The binder covered a patch of the divalent-cation tolerance protein CutA, from Alphaproteobacteria, where the end of a helix ran into a loop beside neighboring strands. Glutamates and aromatic side chains shared this surface with exposed backbone. The binder was a nanobody (VHH), with binding loops CDR1, CDR2 and CDR3.

Target sequence: MKPVLIYITTASEAEAKEIALSLLNARLIAAANIIPGAISLYRWCGEIEEASECVLVAKTRGELADAAVKQAEKMHSYECPGILVLPVSSGSETYFDWIAAETGDLK

Starting nanobody: QVQLVESGGGLVRTGGSLRLSCAASGSSLRHTAMKWYRQAPGLQREWIATIRSRSPDFYASSVEGRFTGSRENEETVYLYLNNLEPEDTAVYYCEVTDRPTGESYWGQGTQVTVSS

Here is the predicted structure of the unmutated complex.
Amino acid sequence: MKPVLIYITTASEAEAKEIALSLLNARLIAAANIIPGAISLYRWCGEIEEASECVLVAKTRGELADAAVKQAEKMHSYECPGILVLPVSSGSETYFDWIAAETGDLK
Amino acid sequence: QVQLVESGGGLVRTGGSLRLSCAASGSSLRHTAMKWYRQAPGLQREWIATIRSRSPDFYASSVEGRFTGSRENEETVYLYLNNLEPEDTAVYYCEVTDRPTGESYWGQGTQVTVSS
């Protein structure tokens, strides 16, 4: 099993929590970190804009990433949400086993 | 500030159709999807659609195939309600989130009543 992180920026902590809970309830992710207080700078229609955002980092297996991204996109408030899949090259083997146990079909 | 106005609700018979509209104004509209929700009396508010301008729309399973959204422009979204059933009776709301502040804005709602 190859784990991934899913990096999601949201307009608010409430939005991040709603998305994370939906993904957890669907067993599309095993865990999520919600990090408020991001200062975001981005290009939009030829200008550089600023927003106060929240970062949601979800942890799952690579084979579930596409489904998790699709579900997050459905719930997202943005026209073009920042949702990225980051591969995990290595980590705690016990933690990887836990991610596999808490995602996908129930045993 | 963002202001939202829903319209197009009314009384229809089972199997009938309505077109709802949501008109919005404000500085954040070009960054955000417009979402539709509904709330029947005594029930919790239910998400039913996410309408985007350049990307595919999303629908709740309870309305998929019967409801279709379209975006007229960055300020106006329509929701076409087809094959209406009594269970679709609710106040229908549109919602946007202002990206710079993270605040959600809601309209006052438009009543849809489906008679047997």

Every structure and every verdict on binding here came from computation, with no experiment behind it. Residues were numbered sequentially along each chain rather than by an antibody scheme. In each round, a script made substitutions in the nanobody, and the variant was compared with the parent, the best design up to that point.

## Round 1: T50N+T97R+P100R

The binder's Thr50, in CDR2, had hydrogen-bonded to the backbone of the target's Lys74. In CDR3, Thr97 had rested against target Ser77, while Pro100 only grazed target residues 50 to 52.

Predicted binding was sharply reduced, and no reliable complex emerged. The long arginines may have crowded the interface, but their effect could not be separated from that of T50N.

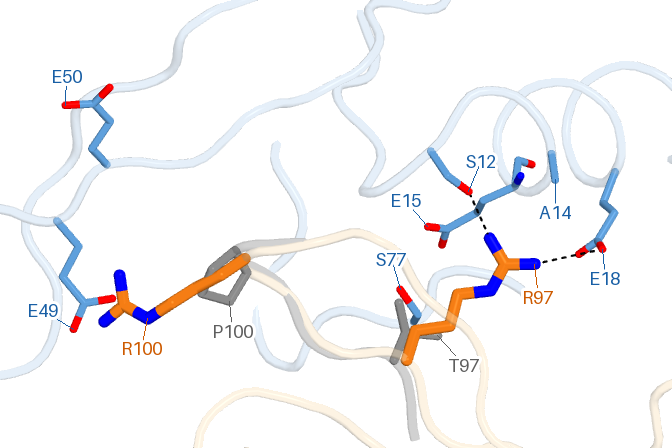
T97R and P100R near target Glu15, Glu49, Glu50 and Ser77, with old side chains gray, new ones orange and target residues blue. Here and below, any dashes link polar atoms that lie close in one sampled model; the discussion ignores those that don't recur across predictions.

## Round 2: F58D

Phe58, in the binder's CDR2, had lain against Glu73 and Lys74 on the target helix.

The aspartate variant was a much poorer predicted binder and could not be placed with confidence. A negative charge so close to target Glu73 was a plausible cause.

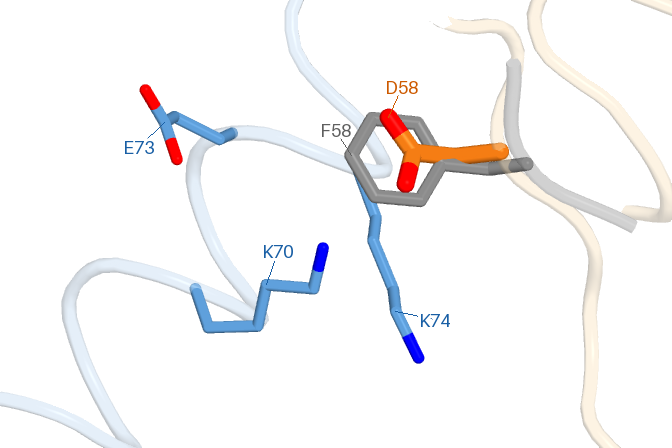
F58D beside target Lys70, Glu73 and Lys74.

## Round 3: P100Y

The binder's Pro100 had made only glancing contact with target Glu50, Ala51 and Ser52.

Predicted binding was essentially unchanged, and the parent was kept. Tyr100 hydrogen-bonded to target Glu49, and binder Lys35 and Tyr37 reached target Glu18. However, binder His31 lost its bonds to target Glu49 and Glu79, so gains and losses may have cancelled.

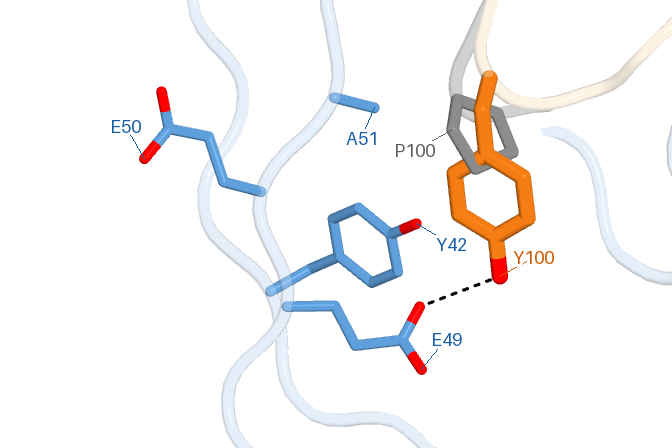
P100Y with target Tyr42, Glu49, Glu50 and Ala51.

## Round 4: S53A+R99D

In CDR2, Ser53 had bonded to target Glu79 through both backbone and side chain. In CDR3, Arg99 had lain against target Tyr42 and Tyr78, hydrogen-bonding to the latter and forming a salt bridge with target Glu53.

The calculation strongly disfavored the pair and gave no dependable pose. Reversing a charge that faced a glutamate was the likelier problem, though S53A was not tested alone.

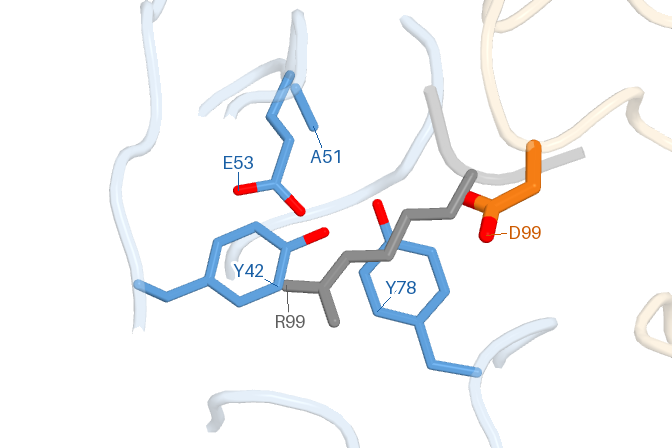
R99D among target Tyr42, Glu53 and Tyr78.

## Round 5: R30M+R99Y

Arg30, in CDR1, had brushed target Trp44, Cys45 and Glu79. Arg99 had joined contact with the target's tyrosines to its salt bridge with Glu53.

By the model, this variant was less likely to bind, and its placement was uncertain. Tyrosine could in principle pack against aromatic rings but could not replace the salt bridge. Both substitutions also removed positive charge facing an acidic surface.

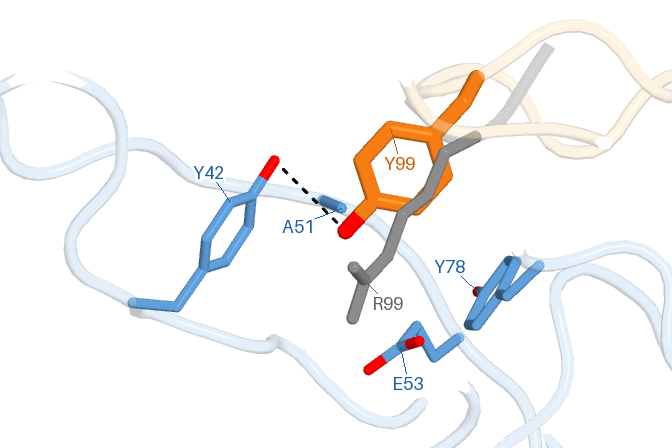
R99Y among target Tyr42, Glu53 and Tyr78.

## Round 6: S55N

Ser55, in the binder's CDR2, had scarcely reached Glu79 in the target loop.

The variant was a better predicted binder and became the parent. Asn55 hydrogen-bonded to both the side chain and the backbone of Glu79, with its own backbone joining in. Elsewhere, binder Tyr37 engaged target Glu18. Asparagine's longer reach, and an amide able to donate and accept hydrogen bonds, probably explained the gain.

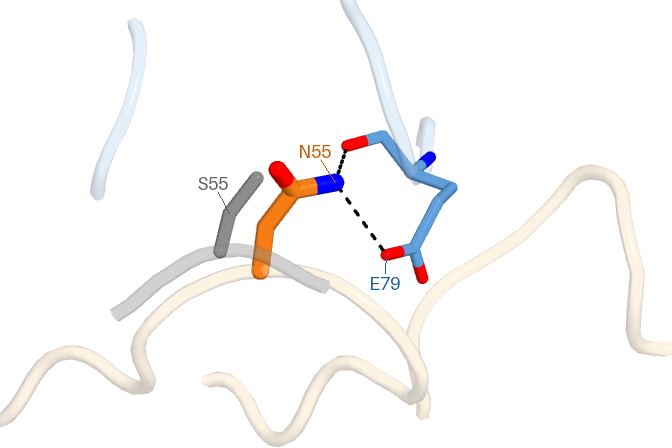
S55N next to target Glu79.

## Round 7: H31P+F58L

His31, in CDR1, had packed against target Trp44, hydrogen-bonded to Trp44 and Glu49, and paired backbone to backbone with Glu79. Binder Phe58 had covered target Glu73 and Lys74.

Predicted binding fell steeply, with no trustworthy pose. Proline lacks a backbone NH and restricts the chain, so it may have upset the pairing with Glu79. The leucine's share remained unknown.

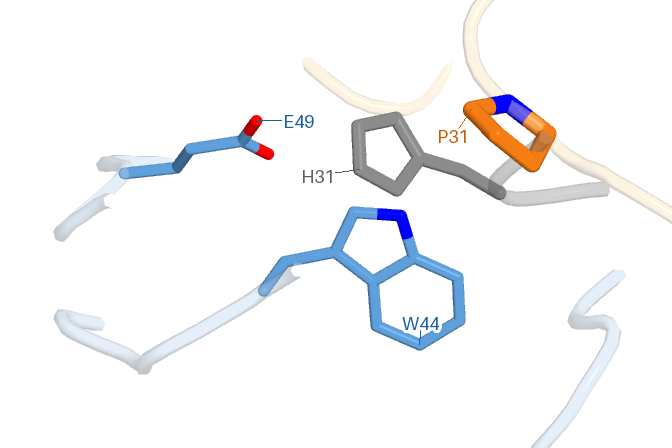
H31P near target Trp44 and Glu49, with the variant overlaid on the parent's pose.

## Round 8: R30L+R52H+T97H

In this parent, binder Arg30 had formed a salt bridge with target Glu49. Arg52, in CDR2, had formed one with target Glu73 while packing on Glu79 and bonding to its backbone. Thr97 had only skimmed target Ala11 and Ser77.

The combination was heavily disfavored by the calculation. His52 still engaged Glu79, and His97 gained contacts with target Ala11, Ser12, Glu15 and Ser77. But Leu30 found no stable partner, both arginine salt bridges disappeared, and binder His31 lost its hydrogen bonds. Even new salt bridges to target Glu15 and Glu18 apparently failed to compensate.

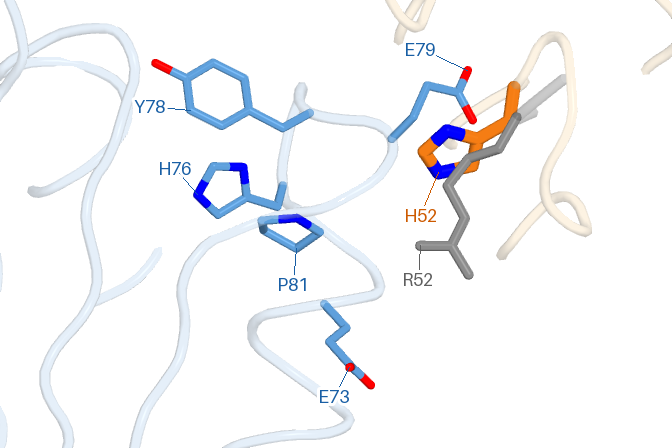
R52H with target Glu73, His76, Tyr78 and Glu79.

## Round 9: T32Y+R99V

Thr32, in CDR1, had sat at the edge of contact with target Ser77, Tyr78 and Glu79. Arg99 had reached past the target's tyrosines to Glu53.

The model rated this variant far less likely to bind and found no convincing arrangement. Valine offered neither arginine's length nor its charge, and tyrosine may have been too bulky beside the target loop.

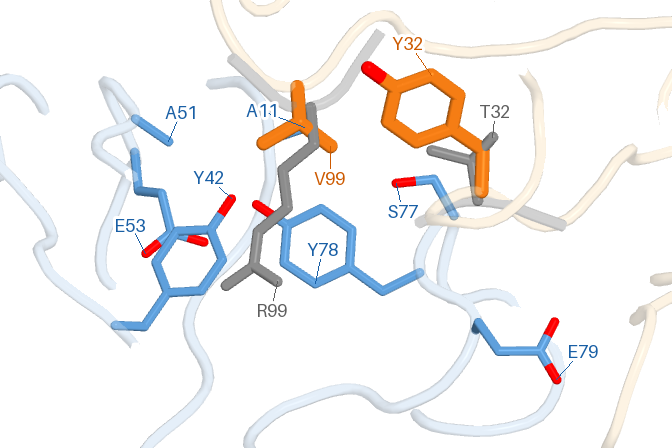
T32Y and R99V with target Tyr42, Glu53, Ser77, Tyr78 and Glu79.

## Round 10: A33K+G102A

Ala33, in CDR1, had shared a backbone hydrogen bond with target Ser77. Gly102, in CDR3, had lightly touched target Ala11 and Ser12.

The result was a far poorer predicted binder with no settled pose. Where backbones approach this closely, lysine may not have fitted, although losing glycine's flexibility could also have mattered.

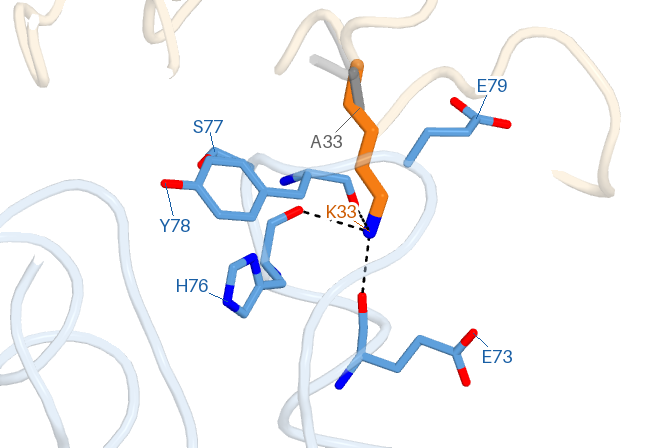
A33K beside target His76, Ser77, Tyr78 and Glu79.

## Round 11: N55D+F58Q

Binder Asn55 had hydrogen-bonded to the backbone and side chain of target Glu79, and Phe58 had rested on target Glu73 and Lys74.

Predicted binding was greatly reduced, and the docking was unreliable. Aspartate resembles asparagine in shape but swaps a hydrogen-bond donor for a negative charge, which Glu79 would be expected to repel. F58Q may have contributed too.

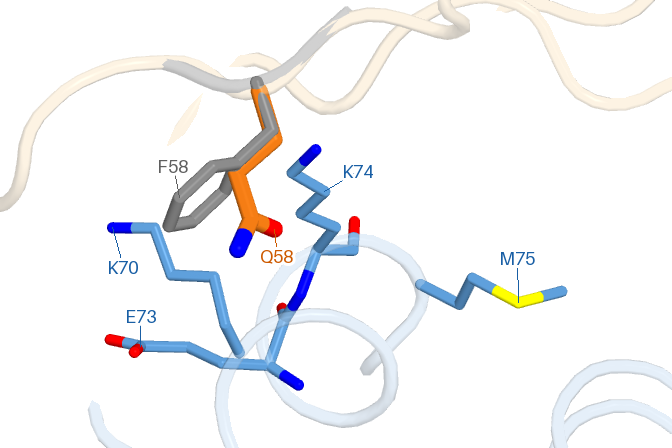
F58Q near target Glu73, Lys74 and Met75, with the variant superimposed on the parent's pose.

## Round 12: H31N+T32S+S53H

Binder His31 had engaged target Trp44, Glu49 and the Glu79 backbone. Thr32 had grazed the target loop, and Ser53 had bonded to Glu79 through backbone and hydroxyl.

The calculation favored this variant, which became the parent. Asn31 kept the Trp44 packing and backbone pairing, Ser32 remained in slight contact, and His53 kept the backbone bond to Glu79. Binder Arg52 regained packing on target Glu73, while Tyr37 let go of Glu18. These contacts did not explain the gain, but they suggested that the lost side-chain hydrogen bonds at 31 and 53 were dispensable.

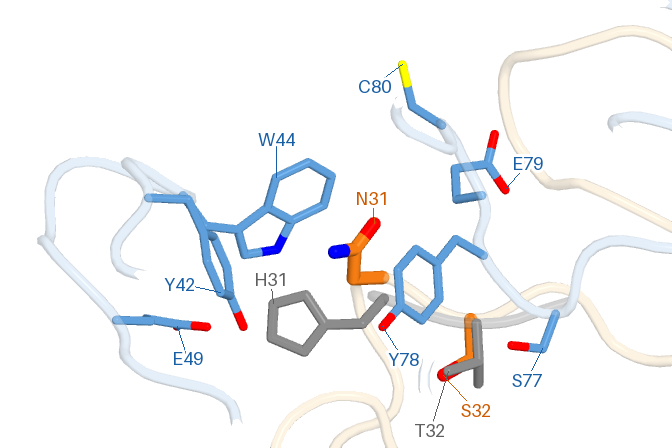
H31N and T32S with target Trp44, Glu49, Ser77, Tyr78 and Glu79.

## Round 13: S32L

The binder's Ser32 had only just touched target Ser77, Tyr78 and Glu79.

With leucine there, the nanobody was much less likely to bind, by the model. Leu32 merely brushed Ser77 and Glu79, and binder Tyr37 regained its bond to target Glu18, so the contacts offered little explanation. A larger side chain may have strained CDR1, which would also fit the earlier variant carrying tyrosine.

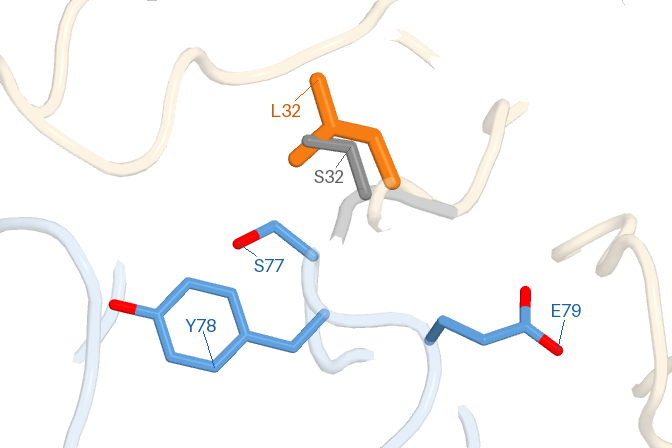
S32L beside target Ser77, Tyr78 and Glu79.

## Round 14: N31Y+T50Q+R99W

Binder Asn31 had packed on target Trp44 and paired with the Glu79 backbone. Thr50 had bonded to the target's Lys74 backbone, and Arg99 had contacted target Tyr42, Tyr78 and Glu53.

Predicted binding dropped markedly. Yet all kept a foothold and added a target partner: Tyr31 reached Tyr78, Gln50 the His76 backbone, and Trp99 Ala51. The evident loss was the Glu53 salt bridge. Every variant lacking Arg99 had fared worse, suggesting that its charge mattered, though each carried other substitutions.

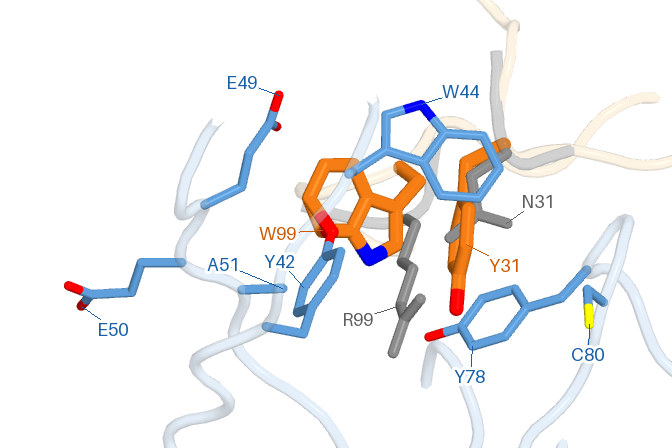
N31Y and R99W with target Tyr42, Trp44, Ala51 and Tyr78.

## Round 15: A33R+F58L+G102A

Binder Ala33 had paired with the backbone of target Ser77, Phe58 had leaned on target Glu73 and Lys74, and Gly102 had skimmed target Ala11 and Ser12.

The calculation came down strongly against this set and yielded no credible complex. Crowding at position 33 was again plausible, but G102A accompanied both long side chains tried there, leaving the cause unresolved.

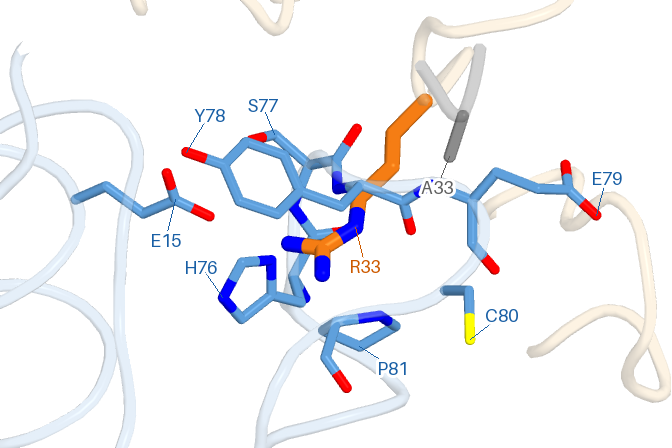
A33R near target His76, Ser77 and Tyr78, with the variant laid over the parent's pose.

## Round 16: F58G+T97V

The binder's Phe58 had packed against target Glu73 and Lys74, and Thr97 against target Ser77.

This variant was a much better predicted binder and became the parent. Gly58 hardly touched Lys74, and Val97 kept the packing on Ser77. Binder Lys35 and Tyr37 gained a salt bridge and a hydrogen bond, respectively, to target Glu18, while Arg52 lost its salt bridge to Glu73.

Removing the ring may have let the nanobody settle differently, as aspartate, leucine and glutamine might not have allowed. Alternatively, valine, shaped like threonine but nonpolar, may have suited burial better. Neither substitution was isolated.

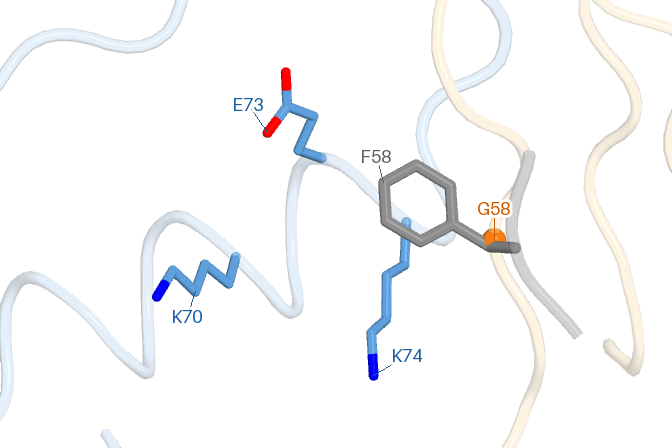
F58G beside target Lys70, Glu73 and Lys74.

## Round 17: T50V

Binder Thr50 had hydrogen-bonded to the backbone of target Lys74, near the end of the helix.

Predicted binding was substantially reduced. Val50 packed on target Met75 and binder Tyr59 picked up a bond to Lys74, but Arg52 lost its bond to the Glu79 backbone. Since valine nearly matches threonine in shape, the hydroxyl probably mattered. Asparagine and glutamine had also fared poorly, in combinations, so polarity alone might not suffice.

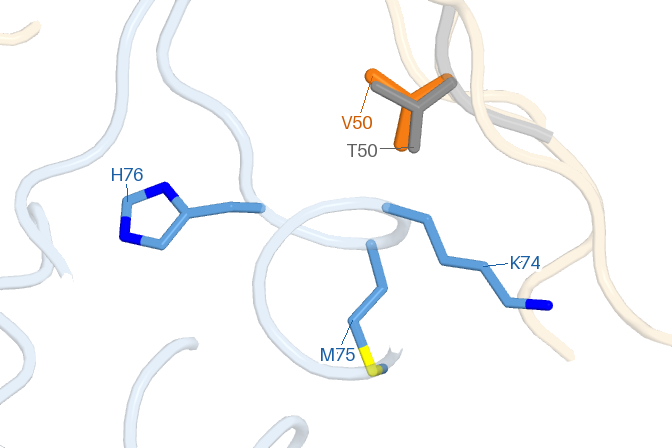
T50V with target Lys74, Met75 and His76.

## Round 18: R54P

Arg54, in CDR2, had hydrogen-bonded to target Glu79 through its backbone.

Proline made the design far less likely to bind, by the model, and the parent stood. Pro54 scarcely met Glu79, and binder Arg52 and His53 also lost contacts with that residue. Removing the backbone NH probably disrupted the whole loop's hold on the glutamate.

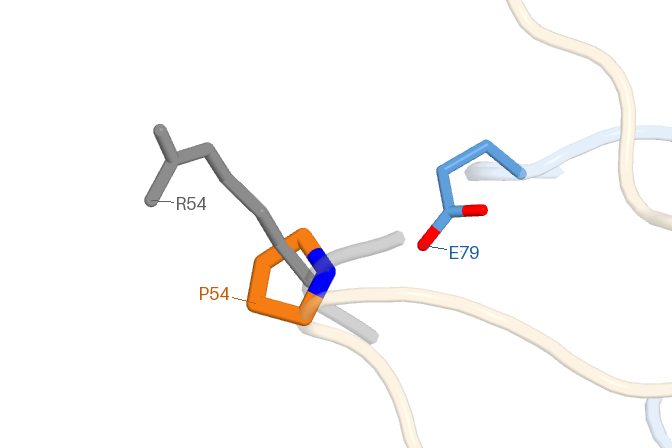
R54P next to target Glu79.

## What the predictions favored

The best design came from round 16 and carried H31N+T32S+S53H+S55N+F58G+T97V. It was a far better predicted binder than the start, with a confidently modelled interface.

Final nanobody: QVQLVESGGGLVRTGGSLRLSCAASGSSLRNSAMKWYRQAPGLQREWIATIRHRNPDGYASSVEGRFTGSRENEETVYLYLNNLEPEDTAVYYCEVVDRPTGESYWGQGTQVTVSS

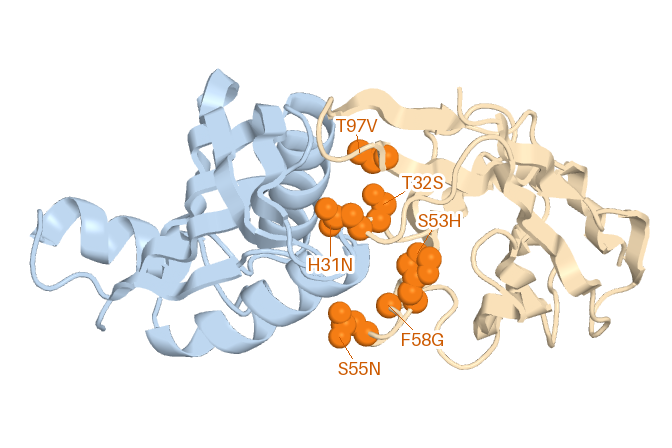
The final complex, with the target pale blue, the binder pale orange and side chains differing from the start as orange spheres.

The predictions favored a binder organized around target Glu79. Binder residues 52 to 55 surrounded it, using backbone donors and the amide of Asn55, while Arg52 also bonded to the target backbone at Glu73, His76 and Tyr78. In CDR1, Asn31 and Ala33 paired with the same target loop, Asn31 also packed on target Trp44, and small side chains were preferred at 32 and probably 33.

Around this core, the model favored a small hydroxyl side chain at 50 for the target's Lys74 backbone, and arginine at 99 for target Tyr42, Tyr78 and Glu53. Glycine at 58 and valine at 97 were favored as a pair. Binder Lys35 and framework Tyr37 held target Glu18, while framework Trp47 covered target Lys74 and Met75.

The clearest things to avoid were proline at 54, aspartate at 58, leucine at 32 and valine at 50. Evidence from combinations also argued against proline at 31, negative charge at 55, long side chains at 33 and any of the replacements tried for Arg99.